# Fitting an antibody to a charged bacterial strand

An aspartate wedged between two arginines marks one strand of our target, the bacterial UPF0102 protein IAD18_04675. The binder is an antibody Fv, with its VH and VL chains each numbered sequentially.

Target: MAKHNIFGKKGEEAAFEVLLKNGYLIRDRNWRCGKYEIDIVAEKNNRIIIVEVKTRKEHVPDISQVITRAKIRHLIAAGNAYLSFFRLSNEIQFDVILITGEDENDFTVEHIPDAFMAPLQTYGQSSNL

Starting design: VH: EVQLVESGGGLVKPGGSLKLSCTASGFTFSDYEMSWVRQTPEKRLEWVAFISHDGDNTYYPDTVKGRFTISRDNAENTLYLQMSSLKSEDTAIYYCARREARVFEYWGLGTTLTVSS VL: DIQMTQSPSSLSASLGGRVTITCKASQDIRNHVAWYQHKPGKGPRLLIHYASYLLPGIPSRFSGSGSGRDYSFSISNLEPEDVATYYCLQYEHLWSFGAGTKLELK

Modelled complex:
């Protein structure tokens, strides 16, 4: 979202509106700590949610085509850094928001809760049921 | 719907003690951090206690530290505030609050403590 | 401790009008400010968190803005139900409230 925001402010605000609609509260935006960077940190039901926002022109049915294994490992490390920085013992969850379309006037937003899991925190309850 | 119902307020003399309770319903109580927040007669709001979802971590401002103890019983969906060595400055309406994302998201209606001779 | 200086302490405004309340933090609070409405006999109601995000069900005539140390809360198109006391809360480091602003209608 911050790097290639061809959807402008409308796309940015639509991502937050989806999170708020789904009962999330926002903890931080664009959180940075050393090499770590998180697009959105949210909270719901005693879980800290690390949210990555991705943009695409075309719908991609496989999440593995949206986010690489290297990025997943980096986000897991960034999430653990967030928990350590704030001394949190919460369960952690990793979500993806996918914005698909051509421009700020023609896009859709998909919220993919619990898109991938950290090895040590894999038994969080799925809220996307 | 989320409901928080405080009870146990009353009139107490300086130096006295009182225990407040808050019964929670409409949500999974053991998933949430909880707090007590009070409103003074001057209409100021003050946070007075924090407790983690499992009860293992508690925090207090210096004004009440050592005199107030927050606790919870997750099996009974109940939050407590044990207050001792009460002072006239502790006179307030005490609210039970459910926390999320570091804010006080839902509040009860409050219970009134009056500390006077 | 982070101090929140809220102003004004009271306001009087006409129906349909607009009011603005400010809070100044003693240090950068990185948008960790919430705004509450409090009516007698009820618990405070959370309206806005993270400076500008309205909670579900809160009318869009309520708004929040600001950054750093300086934050504002506004109500447009004032209605009778808006008579209340309004508080800011910082939650960057622990929790501290502004002193409150009592809103009355003329």

Every structure and outcome here comes from computation, not from an assay. Each round edits the incumbent, the best design so far, and is judged against it.

## Round 1

Scoring VH H53F suggests much poorer binding. VH His53, in CDR-H2, only grazes target Asn46 and Ser89, yet with phenylalanine there the antibody cannot be placed reliably. Such faint contacts do not explain the drop, and the starting design stays.

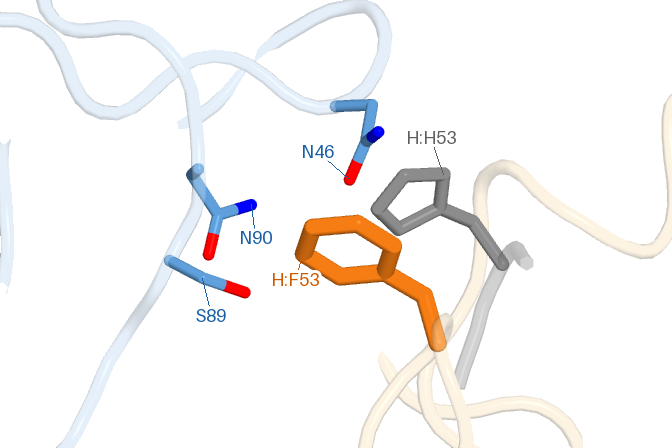
VH H53F, with the old side chain gray, the new one orange, and target Asn46, Ser89 and Asn90 blue. Each close-up shows one of several predicted models, with close polar atoms joined by dashes; the text goes by what most predictions agree on, which may be fewer bonds.

## Round 2

With VH E100Q applied, predicted binding is enhanced. VH Glu100, in CDR-H3, lies against target Leu25, Glu43 and Lys44, bringing two negative charges together. Glutamine gives up Lys44 but keeps the other packing and a hydrogen bond to the target's Asn45 backbone. It probably helps by removing repulsion while preserving shape. The edit carries forward.

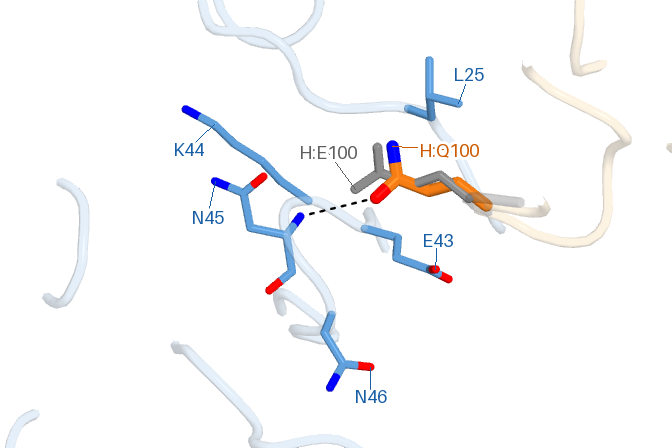
VH E100Q with target Leu25, Glu43, Lys44 and Asn45.

## Round 3

VH H53F, D56R and E105T together earn a forecast of higher affinity. VH Phe53 now rests against target Asn46. VH position 56 still has no steady partner, and 105 still just brushes target Leu25.

The phenylalanine that fared badly alone is thus tolerated in this setting, though no single edit can take the credit. All three join the incumbent.

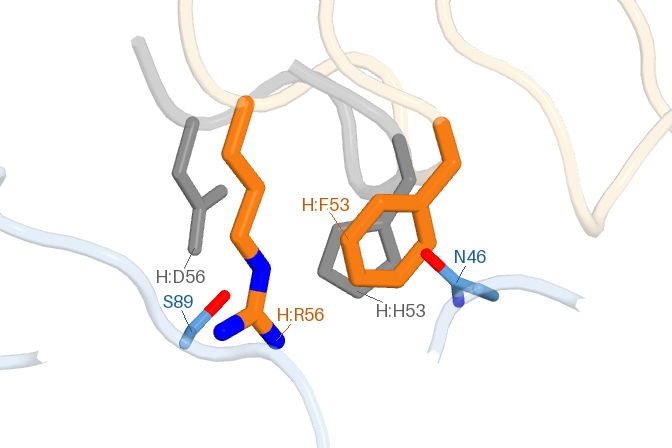
VH H53F and D56R with target Asn46 and Ser89.

## Round 4

Combining VH R102Y with VL Y50I and L54I sharply reduces predicted affinity. In the incumbent, VH Arg102 forms a salt bridge with target Asp28, the aspartate between the arginines. In CDR-L2, VL Tyr50 lies along target Ile26 through Arg29, while VL Leu54 hardly reaches target Leu20.

The variant has no dependable pose and is dropped. Losing both the charge pair and the broad ring is a plausible cause.

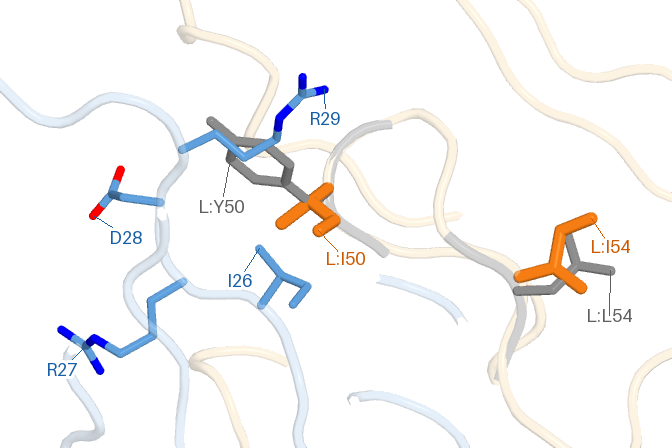
VL Y50I and L54I overlaid on the incumbent's pose, with target Ile26 through Arg29.

## Round 5

VH F53Y and R102K with VL Y50W and Y53E are expected to weaken binding greatly. VH Tyr53 still meets target Asn46, but VH Lys102 loses the Asp28 salt bridge despite its positive charge.

VL Trp50 trades target Arg27 and Asp28 for Phe16. VL Tyr53 covers target Phe16, Leu20, Ile26 and Arg29, whereas glutamate keeps only Phe16. A carboxylate probably suits this largely hydrophobic patch poorly. The incumbent stands.

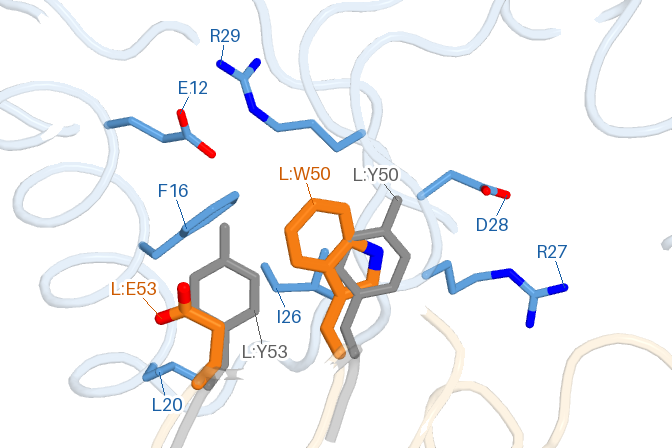
VL Y50W and Y53E with target Phe16, Leu20 and Ile26 through Arg29.

## Round 6

Scoring VL Y50F suggests essentially unchanged binding. Removing the hydroxyl costs a hydrogen bond to the target's Arg29 backbone, but the ring still spans Ile26 through Arg29. Its packing therefore seems to matter more than that bond. The incumbent keeps tyrosine.

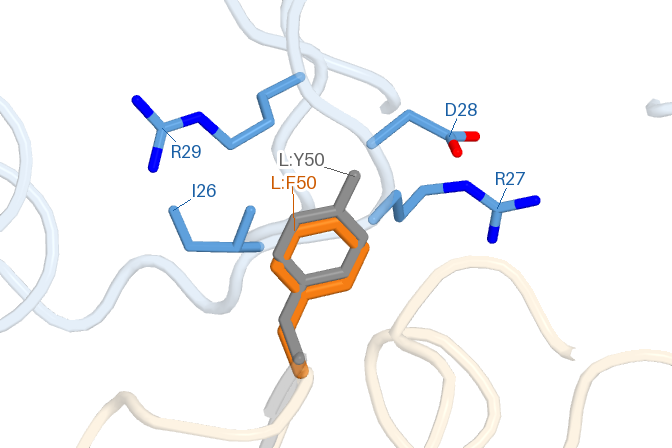
VL Y50F with target Ile26 through Arg29.

## Round 7

With VH Y32H, VH F53Y and VL Y50E applied, modelled binding falls steeply. VH His32 loses a faint contact with target Asn45, while VH Tyr53 moves from target Asn46 to Ser89 and Asn90, hydrogen bonding with the serine.

VL Glu50 gains a salt bridge to target Arg29 but packs only against Ile26. The new polar contacts apparently cannot repay the lost packing, and the edits are discarded.

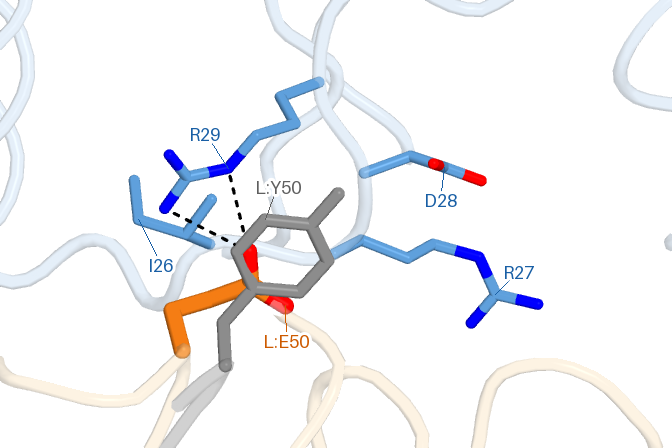
VL Y50E with target Ile26 through Arg29.

## Round 8

For VH F53Y and R102P with VL Y50M and Y53W, the affinity forecast is far lower. No trustworthy pose emerges, so the new contacts are unknown. Proline cannot reproduce arginine's salt bridge to target Asp28, and both VL tyrosines beside target Ile26 and Arg29 change at once. Any of these could contribute, and nothing carries forward.

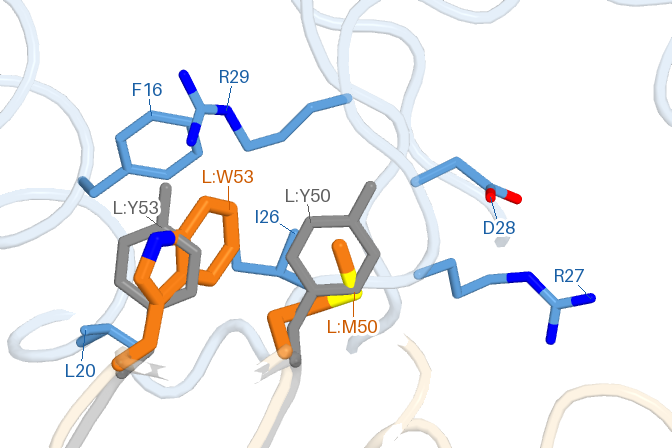
VL Y53W and Y50M overlaid on the incumbent's pose, with target Phe16, Leu20 and Ile26 through Arg29.

## Round 9

The VL H49Y, Y53L and P56Y edits reduce predicted affinity. At VL framework position 49, tyrosine preserves histidine's packing against target Leu25 and Ile26 and its hydrogen bond to the Ile26 backbone. VL Tyr56 loses proline's glancing contact with target Leu20.

VL Leu53 retains target Leu20 and Ile26 but lets go of Phe16 and Arg29, hinting that this patch needs reach as well as hydrophobicity. The incumbent stays.

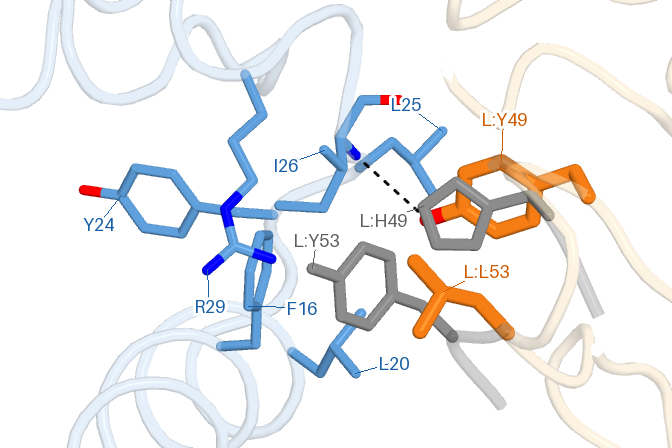
VL Y53L and H49Y with target Phe16, Leu20, Leu25, Ile26 and Arg29.

## Round 10

VL Y50R is expected to weaken binding severely. The variant finds no convincing pose and is set aside. Arginine removes the ring that covers the strand and would put positive charge near target Arg27 and Arg29. Since the glutamate variant also fared badly and phenylalanine held level, the missing ring is the simpler explanation.

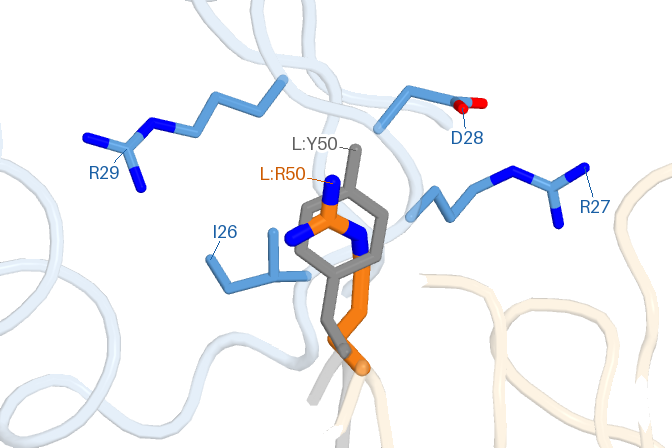
VL Y50R with target Ile26 through Arg29.

## Round 11

Scoring VL H49F suggests far poorer binding. Phenylalanine still meets target Leu25 but loses both the packing and the backbone hydrogen bond at Ile26. Across the interface, VH Gln100 also releases target Glu43.

Histidine and tyrosine can both make the Ile26 bond, so a polar group on this ring appears valuable. Histidine remains.

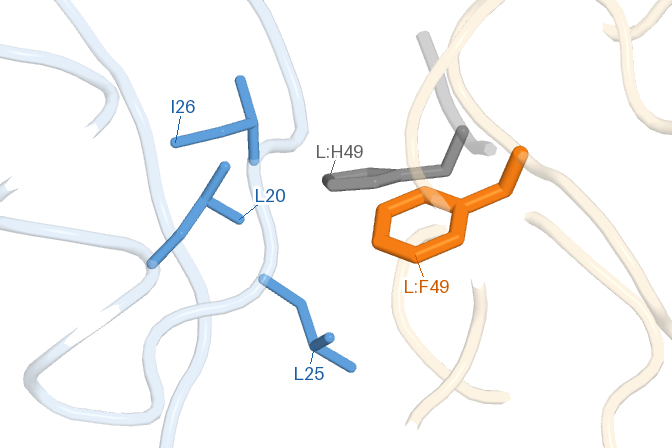
VL H49F with target Leu20, Leu25 and Ile26.

## Round 12

With VH N57Q and T58I plus VL N31Y and L54A applied, computed binding improves. VH Gln57, a carbon longer than asparagine, gives CDR-H2 a new hydrogen bond to the target's Arg87 backbone. VH position 58 and VL position 31 still lack steady contacts, and VL position 54 still skims target Leu20.

The new bond may explain the gain, but its effect is not isolated. All four edits are kept.

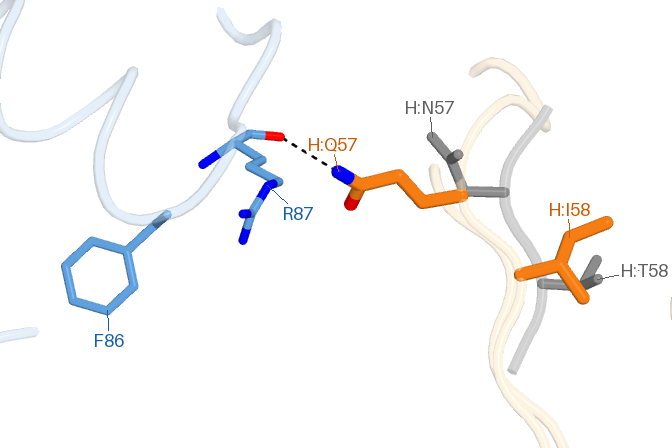
VH N57Q and T58I with target Phe86 and Arg87.

## Round 13

VH Q100N and R102I with VL R30K send predicted affinity sharply down. The incumbent's VH Gln100 hydrogen bonds to the backbones of target Gly23 and Glu43, while the shorter asparagine merely grazes Leu25 and Glu43.

VH Arg102 by now simply rests against target Arg27, which isoleucine scarcely reaches. In CDR-L1, lysine loses VL Arg30's salt bridge to target Asp28. All three replacements may be too short, and none is kept.

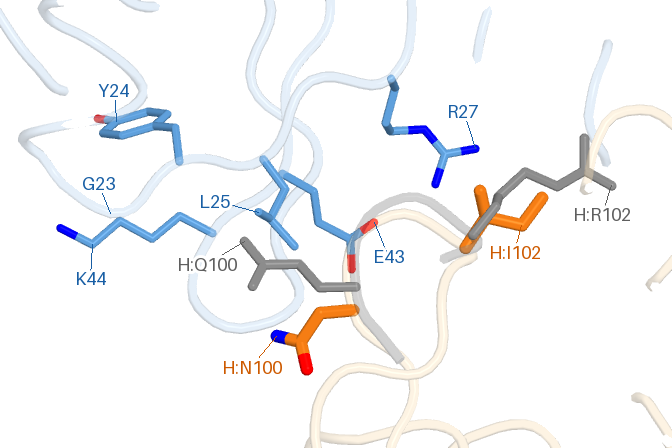
VH Q100N and R102I with target Gly23, Leu25, Arg27 and Glu43.

## Round 14

VH S30T, D31Q and A101G with VL Y50E are expected to weaken binding greatly. In CDR-H1, VH Thr30 loses a light touch on target Asn46, while VH Gln31 adds a backbone hydrogen bond to it. VH Gly101 keeps its backbone bond to target Glu43 but lacks the methyl that meets Leu25.

VL Glu50 again exchanges broad packing for a salt bridge to target Arg29. Lost packing probably outweighs the additions, and the incumbent holds.

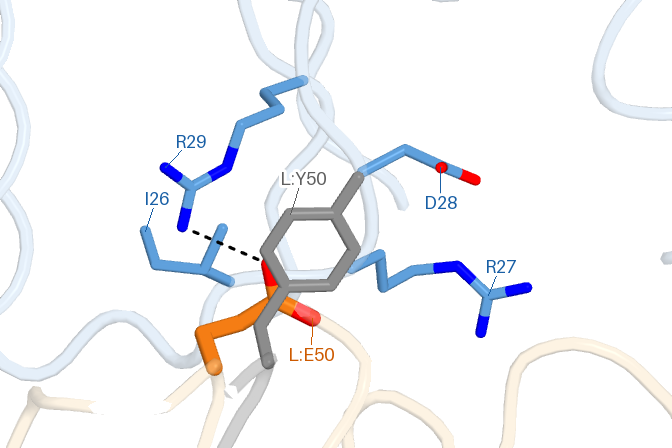
VL Y50E with target Ile26 through Arg29.

## What this target wants

The best design comes from round 12 and carries VH H53F, D56R, N57Q, T58I, E100Q and E105T with VL N31Y and L54A. Its interface is confidently modelled, and its predicted binding is far better than the starting design's.

Final design: VH: EVQLVESGGGLVKPGGSLKLSCTASGFTFSDYEMSWVRQTPEKRLEWVAFISFDGRQIYYPDTVKGRFTISRDNAENTLYLQMSSLKSEDTAIYYCARRQARVFTYWGLGTTLTVSS VL: DIQMTQSPSSLSASLGGRVTITCKASQDIRYHVAWYQHKPGKGPRLLIHYASYALPGIPSRFSGSGSGRDYSFSISNLEPEDVATYYCLQYEHLWSFGAGTKLELK

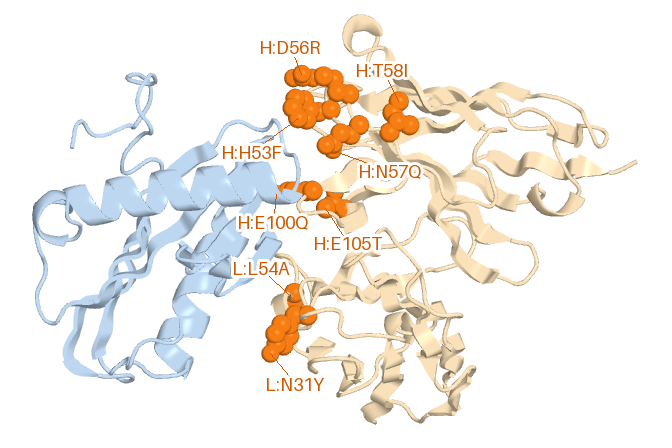
The final complex, with the target pale blue, the binder pale orange and changed side chains as orange spheres.

The predictions favor rings along the target's Leu25 to Arg29 strand: a hydrogen-bonding histidine at VL 49, tyrosine or phenylalanine at VL 50, and probably tyrosine at VL 53. Beside target Glu43, they favor neutral glutamine at VH 100.

Grouped edits give softer support to alanine at VH 101, arginines at VH 102 and VL 30, and VH Phe53 and Gln57 against the target's loops. VL His32 also bonds to the strand but is untested.

The changes to avoid appear to be a negative charge beside target Glu43, shorter side chains in the CDR-H3 contact patch, and charged residues in place of the VL rings, even when they offer a salt bridge.